The target is a phosphopantetheine-binding protein from Micromonospora zamorensis, or possibly one domain of it. The site is a largely helical surface, rich in glutamate, with loop residues alongside it and the end of the chain nearby.

Target sequence: MSEVVAEAALRAHVLEQLVQIWREVLKVEDVAVEETLPDLGARSILIVELAVRIKDRLGADVPLEEFLAASSLREFAGTVASLRDGTARP

The binder is a nanobody, numbered sequentially along its chain, and it starts as: EVQLVESGGGLVQPGGSLRLSCVGSGRTLSKSIVGWYRQAPGQEPEFLARIFSSGSTTYADSVKGRFTISRDLAKSTVYLQMDYLKPEDTAVYYCNAFNPASFRRAWGQGTQVTVSS

Here is the predicted structure of the unmutated complex.
Amino acid sequence: MSEVVAEAALRAHVLEQLVQIWREVLKVEDVAVEETLPDLGARSILIVELAVRIKDRLGADVPLEEFLAASSLREFAGTVASLRDGTARP
Amino acid sequence: EVQLVESGGGLVQPGGSLRLSCVGSGRTLSKSIVGWYRQAPGQEPEFLARIFSSGSTTYADSVKGRFTISRDLAKSTVYLQMDYLKPEDTAVYYCNAFNPASFRRAWGQGTQVTVSS
Repeated sequence: MSEVVAEAALRAHVLEQLVQIWREVLKVEDVAVEETLPDLGARSILIVELAVRIKDRLGADVPLEEFLAASSLREFAGTVASLRDGTARP
Repeated sequence: EVQLVESGGGLVQPGGSLRLSCVGSGRTLSKSIVGWYRQAPGQEPEFLARIFSSGSTTYADSVKGRFTISRDLAKSTVYLQMDYLKPEDTAVYYCNAFNPASFRRAWGQGTQVTVSS
């Protein structure tokens, strides 16, 4: 599998998991992946709960400020995926 | 596409300090997650420090308290300040830029750091 295809699959898997986490924590059915995380309801104390679940399920320890910095849930999935690569090589 | 060039490596005595620079060209680093890694001969690359697009930083436990990552976006540069250096810090140091929107990654060519009395 090419590196491009493998990376796309990882991003898609991470995004699917984030959508499930959003549905569970925020009690919403529709998660628009192109919206910002605050627009999807990630505010205040809920950011902490989202971060805990992301660490638990995806092994990614994301600084809380990143929840406000990402331009979309899709972009945030890229950030999360990048943190799961423990064997990055030059 | 961004291209990265590391500099600032060299020979330093134990207990000394160095500041590495990672200069990006072709696009700004403001949308990238930039990390520093090192690799000693015969070893796997080791993550050291990361600065996110928000400015938040994270560090590997092995360097926490001794290394500091920072950036100057106007100069398209990310720095690694390394204090109280030890012989075990001897390695080639690389920077890496990852754009989470495009899923693109770029590596620099590396800069040698040697800590020896």

At the outset, its CDR2 lies against target Pro63, Glu65, Glu66, Thr79 and Leu83, its CDR3 spans two helices, and its framework meets target Arg89 and Pro90. Every structure and effect described here comes from a computational model, with nothing measured. Each mutant is compared with the parent sequence, the best design up to that point.

What does p.Phe103Leu do in CDR3? Predicted affinity rises. Phenylalanine touches target Glu7, Arg11, Gly78 and Ala81, whereas leucine keeps the first two and trades the others for Ala8. Binder Arg105 also gains a salt bridge to target Glu7, so the smaller side chain may let the loop settle against that helix. Leu103 is carried forward.

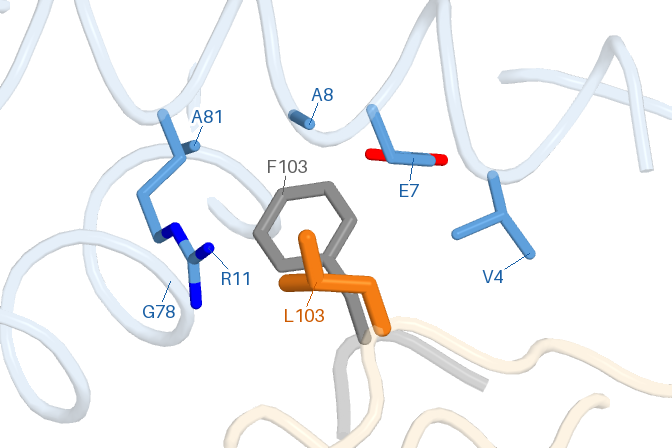
The p.Phe103Leu mutation near target Glu7, Ala8 and Arg11, with the old side chain gray, the new one orange and target residues blue. Throughout, dashed lines are the polar contacts of just the one model drawn; the discussion ignores those that don't recur across predictions.

How does p.Val34Met in CDR1 fare? The prediction is essentially unchanged. Neither side chain makes lasting contact with the target, which probably explains the indifference, and Val34 stays.

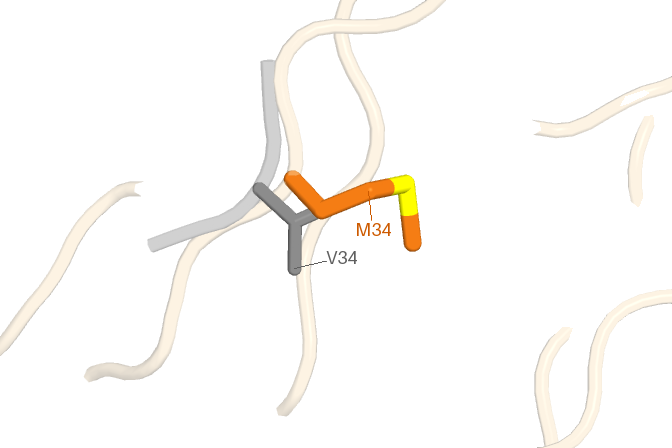
The p.Val34Met mutation, with no target residue close enough to draw.

What happens when p.Phe52Leu in CDR2 joins p.Ala101Lys in CDR3? The mutant comes out far behind in the prediction, and its pose shifts. Phe52 spans target Pro63, Glu66, Thr79 and Leu83, but leucine reaches only the first two. Lys101 loses alanine's contact with target Glu75, despite its complementary charge. Either loss could be responsible.

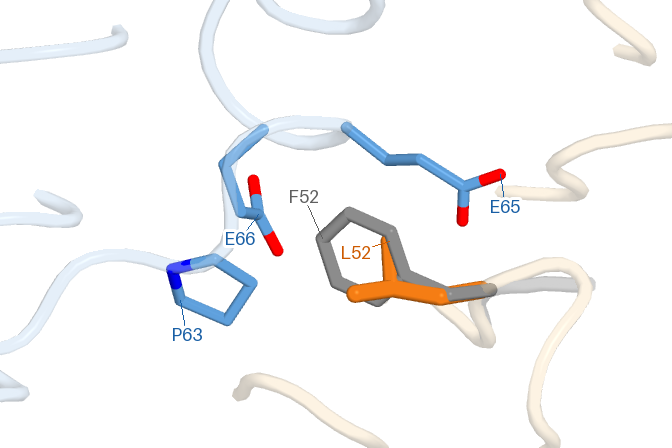
The p.Phe52Leu mutation near target Pro63, Glu65 and Glu66, with the old binder laid onto the new pose.

And p.Phe52Gly with p.Arg105Gly in CDR3? This is a large predicted loss, and the model cannot place the binder reliably. The glycines remove both the ring that covers target Pro63 and Leu83 and the charge that pairs with target Glu7. They may also loosen both loops.

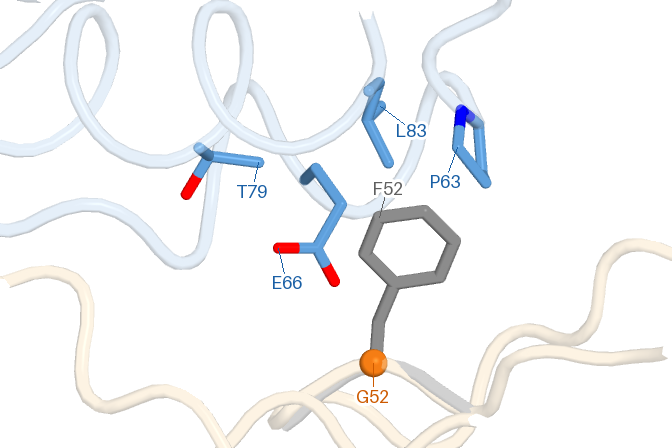
The p.Phe52Gly mutation laid onto the earlier pose, near target Pro63, Glu66, Thr79 and Leu83.

What comes of p.Ala101Ile and p.Leu103Val together? The modelled interaction gets stronger. Val103 keeps leucine's contacts with target Glu7, Ala8 and Arg11, and Ile101 still rests on target Glu75. Binder residues 100 and 101 gain backbone hydrogen bonds to target Arg11, while binder Phe98 picks up target Gly78. This suggests a better-seated CDR3, though neither mutation can claim the credit alone. Both enter the parent sequence.

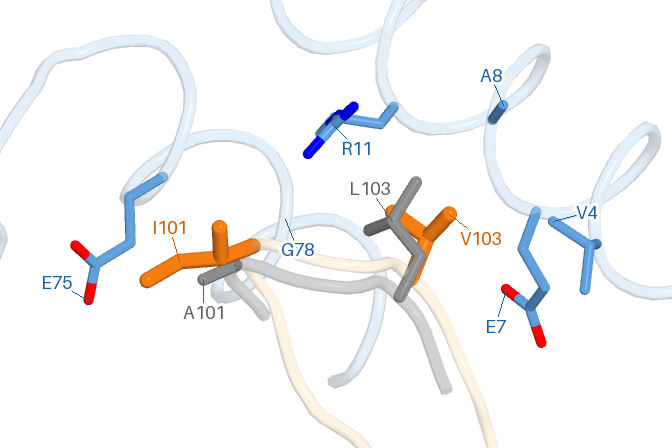
The p.Ala101Ile and p.Leu103Val mutations near target Glu7, Ala8, Arg11 and Glu75.

How does CDR2 respond to p.Arg50Leu with p.Ser54Arg? Predicted affinity falls sharply, leaving no dependable pose. In the parent sequence, Arg50 lies against target Leu83 and Ser54 hydrogen-bonds to target Glu66. Arginine might seem a natural partner for glutamate, but it may be too long to replace a close serine contact. The loss of Arg50 could matter just as much.

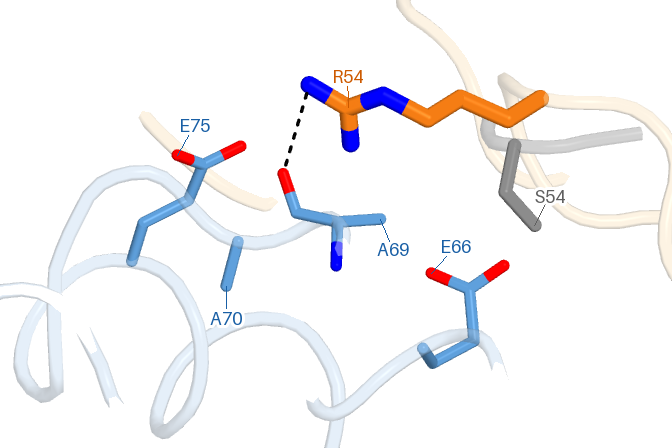
The p.Ser54Arg mutation near target Glu66, Ala69, Ala70 and Glu75.

Does p.Ile101Leu make a difference? Predicted affinity holds about level. Leucine retains the contact with target Glu75 and the bond to target Arg11, which uses the backbone and so needs no particular side chain. New contacts from binder Pro100 to target Thr79 and binder Arg105 to target Asp85 bring no clear benefit. Ile101 stays.

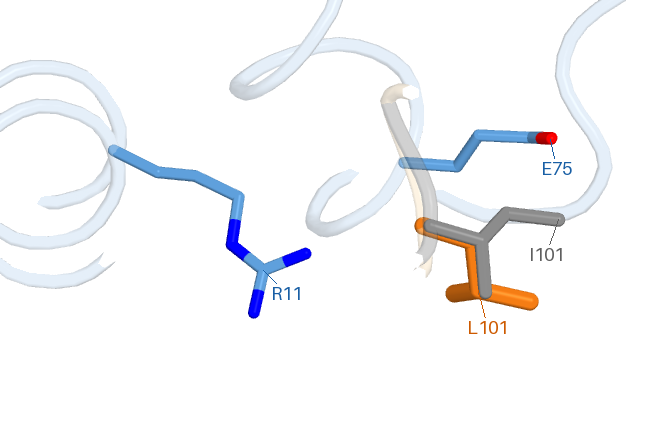
The p.Ile101Leu mutation beside target Arg11 and Glu75.

What about p.Ser53Leu in CDR2 with p.Ile101Ala? This mutant is expected to be a stronger binder. Ser53 only grazes target Glu66, and leucine adds equally light contact with Ala69 and Glu75. Ala101 keeps isoleucine's contacts, suggesting that bulk is unnecessary there. Binder Ser54 gains contact with target Glu65 and a backbone hydrogen bond to Glu66, and framework Tyr37 meets target Thr87, although binder Phe98 leaves target Glu7. The gain may lie in these indirect adjustments, and both mutations are kept.

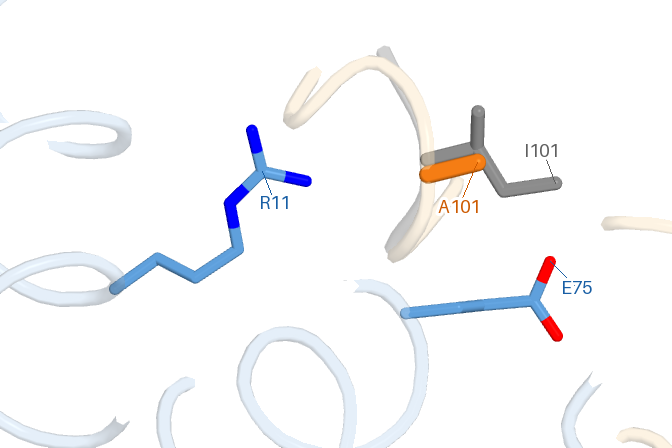
The p.Ile101Ala mutation beside target Arg11 and Glu75.

Where do p.Ser56His in CDR2 and p.Pro100Glu in CDR3 lead? They bring a steep predicted loss, with the binder's position left uncertain. Ser56 had touched target Pro63 and hydrogen-bonded to Glu65, while Pro100 had rested on target Glu75, Gly78 and Thr79. Histidine may crowd the first spot, and glutamate brings negative charge to an already acidic surface.

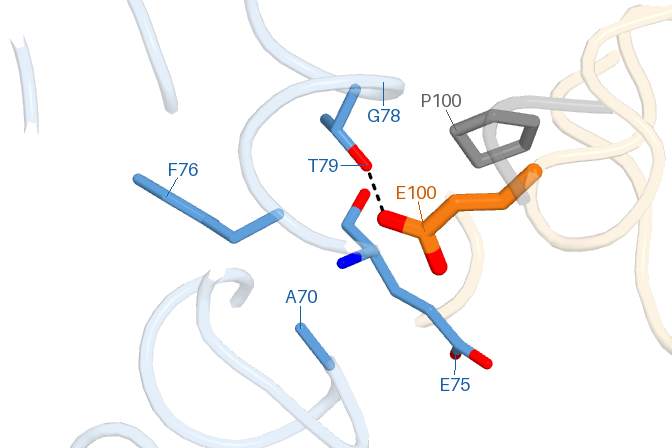
The p.Pro100Glu mutation near target Glu75, Gly78 and Thr79.

What is the effect of p.Pro100Arg with p.Arg104Asp, both in CDR3? The modelled interaction gets much weaker, and no convincing complex emerges. Arginine offers the opposite charge to glutamate at position 100 but likewise gives up proline's compact ring. Asp104 replaces an arginine that touches target Val4, placing an acid near a helix that carries glutamates. Their effects cannot be separated.

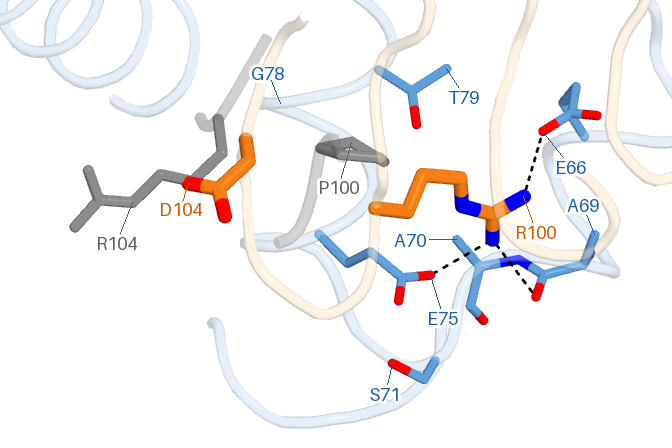
The p.Pro100Arg and p.Arg104Asp mutations, with target residues including Glu66, Glu75, Gly78 and Thr79.

How do p.Phe52Ile and p.Arg104Gln compare with the parent sequence? They come out far behind in the prediction, without a trustworthy pose. Isoleucine is hydrophobic but lacks the flat reach that takes phenylalanine from target Pro63 to Leu83. Glutamine shortens and neutralizes the side chain beside target Val4, which may also contribute.

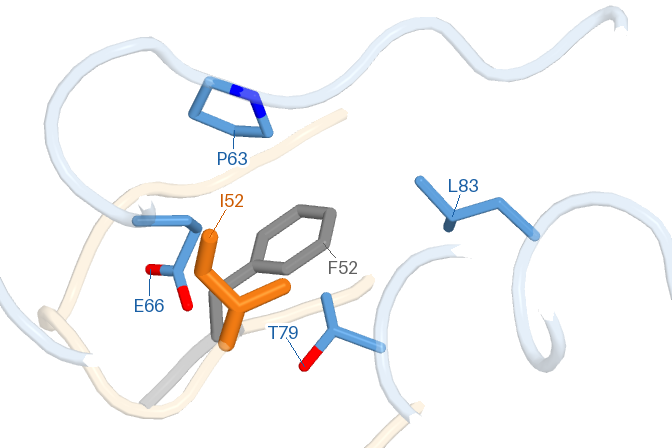
The p.Phe52Ile mutation laid onto the earlier pose, near target Pro63, Glu66, Thr79 and Leu83.

What does p.Phe98Val in CDR3 do alone? Predicted affinity falls a long way. Phenylalanine covers target Gly78 and Ser82, while valine touches only Ser82. Glycine leaves an open patch on a helix, which a large ring seems suited to fill. Framework Tyr37 and Pro45 also lose their contacts with target Thr87 and Arg89, respectively.

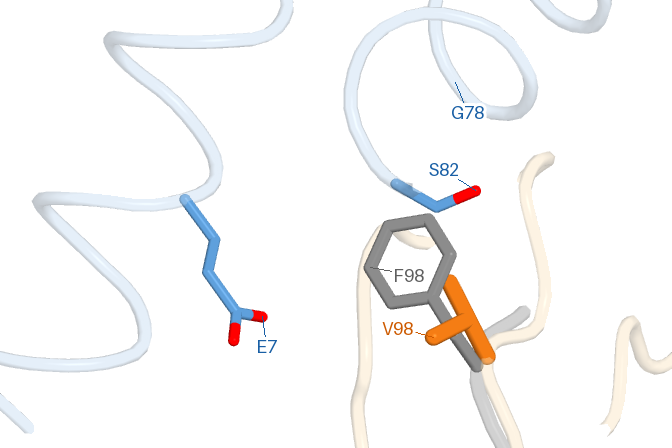
The p.Phe98Val mutation near target Glu7, Gly78 and Ser82.

What follows from p.Ser54Thr with p.Pro100Ile? A much weaker binder is expected, and the model settles on no clear arrangement. Threonine keeps a hydroxyl, but its extra methyl may disturb serine's close fit to target Glu65 and Glu66. Isoleucine supplies a nonpolar side chain for target Gly78 and Thr79, but without proline's restraint on the backbone.

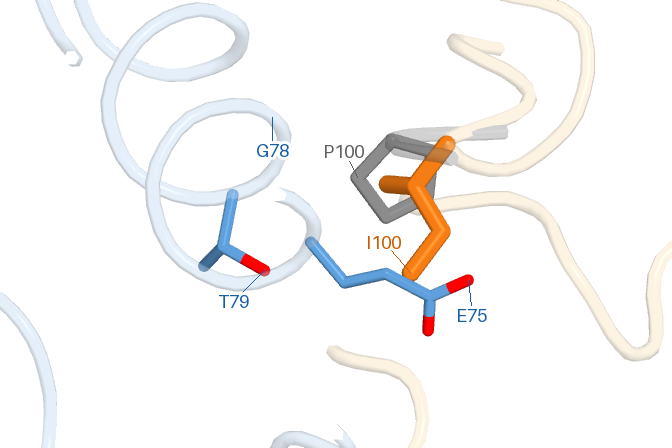
The p.Pro100Ile mutation near target Glu75, Gly78 and Thr79.

And p.Phe52Arg with p.Ser56Ala? The predicted loss is large, and the pose is unresolved. Arginine puts a flexible, charged chain where the ring meets target Pro63 and Leu83, and alanine removes the hydroxyl that bonds to target Glu65. Either could undermine CDR2's hold.

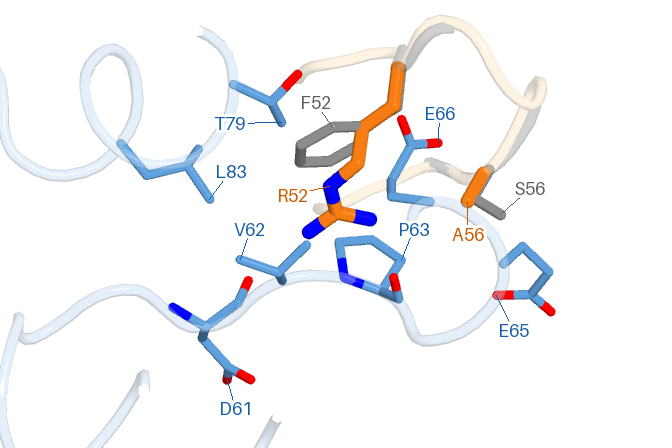
The p.Phe52Arg and p.Ser56Ala mutations laid onto the earlier pose, near target Pro63, Glu65, Glu66 and Leu83.

How does p.Ser56Arg with p.Ala101Val turn out? The modelled interaction weakens greatly. Arg56 still touches target Pro63 and swaps serine's hydrogen bond for a salt bridge to Glu65. Val101 keeps alanine's contacts, and binder Leu53 packs more firmly on target Glu75. However, binder Tyr37, Pro45 and Arg104 lose touch with target Thr87, Arg89 and Val4, respectively. The local contacts do not explain the result, though these distant losses might.

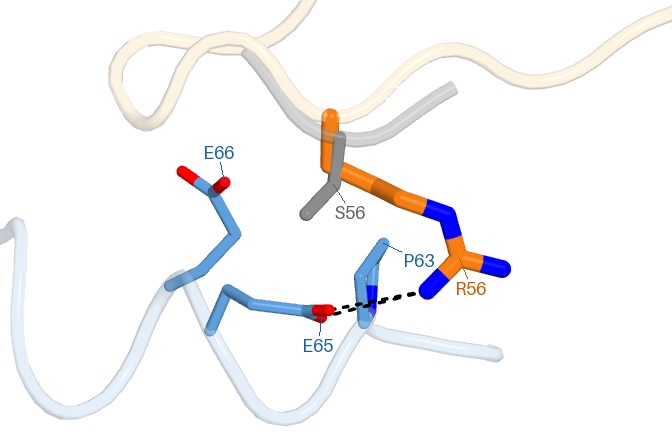
The p.Ser56Arg mutation near target Pro63, Glu65 and Glu66.

What does p.Pro100Ala do by itself? Predicted affinity drops steeply. Alanine keeps the backbone bond to target Arg11 and the contacts with Glu75 and Gly78, but misses Thr79. Binder Leu53 gains a backbone bond to target Glu66, while framework Tyr37 and Pro45 again lose their contacts. This isolates the value of proline, which probably both fills the space and shapes the loop.

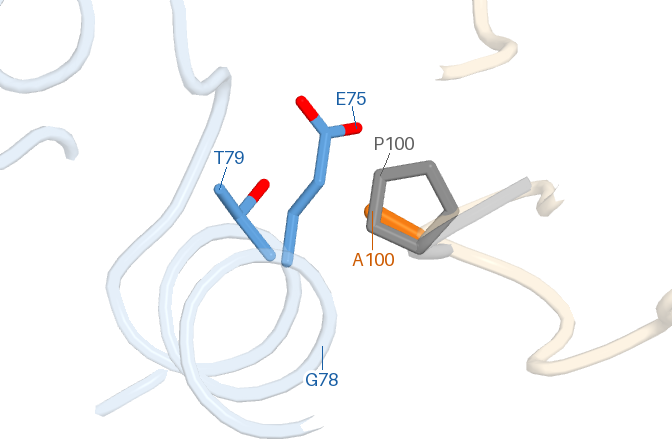
The p.Pro100Ala mutation near target Glu75, Gly78 and Thr79.

What results from p.Arg50Trp with p.Ser56Asn? The mutant comes out well behind in the prediction, by a large margin, and cannot be positioned with confidence. Tryptophan may be too bulky where arginine lies against target Leu83. Asparagine can hydrogen-bond, but may not reproduce serine's geometry at target Glu65.

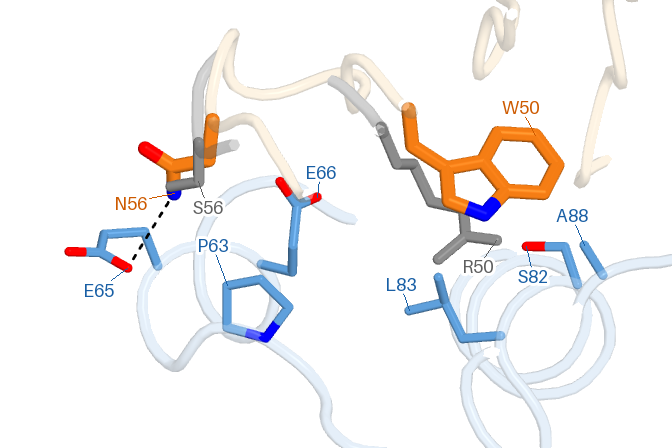
The p.Arg50Trp and p.Ser56Asn mutations near target Pro63, Glu65 and Leu83.

The best design overall is the one reached through p.Ser53Leu and p.Ile101Ala. Because position 101 returns to alanine, it differs from the start only by p.Ser53Leu and p.Phe103Val. It has a confidently modelled interface and is expected to be a much stronger binder than the starting nanobody.

Its sequence is: EVQLVESGGGLVQPGGSLRLSCVGSGRTLSKSIVGWYRQAPGQEPEFLARIFLSGSTTYADSVKGRFTISRDLAKSTVYLQMDYLKPEDTAVYYCNAFNPASVRRAWGQGTQVTVSS

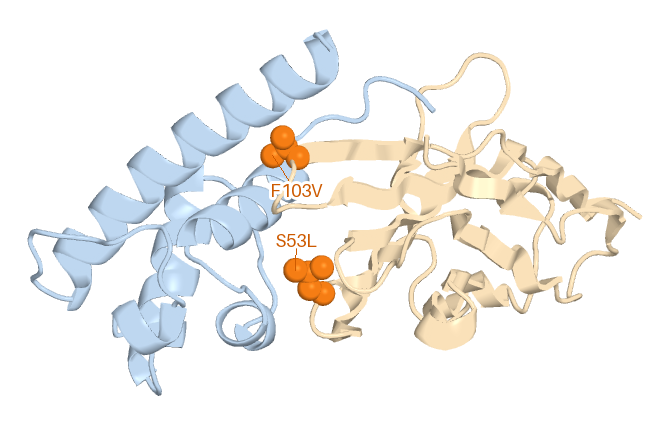
The whole final complex, with the target pale blue, the binder pale orange and side chains that differ from the start as orange spheres.

For this target, the predictions favor a CDR3 with Phe98 over target Gly78 and Ser82, and Pro100 against target Glu75, Gly78 and Thr79. Single mutations support both. They also favor an aliphatic residue smaller than phenylalanine at binder position 103, beside target Glu7, Ala8 and Arg11. Alanine suffices at binder position 101, whose backbone bonds to target Arg11. Binder Arg104 touches target Val4, and binder Arg105 pairs with target Glu7 and Asp85.

In CDR2, the predictions favor aromatic Phe52 between target Pro63 and Leu83, Arg50 beside target Leu83, and small serines at 54 and 56 to hydrogen-bond with target Glu66 and Glu65. Leu53 sits at the edge of the interface. These preferences are less certain, since each position changes only in paired mutations. The changes to avoid are shrinking the aromatic rings, replacing the proline, and adding long positive side chains simply because the surface is acidic. Framework contacts with target Thr87 and Arg89 also look worth preserving, as several large predicted losses coincide with their disappearance.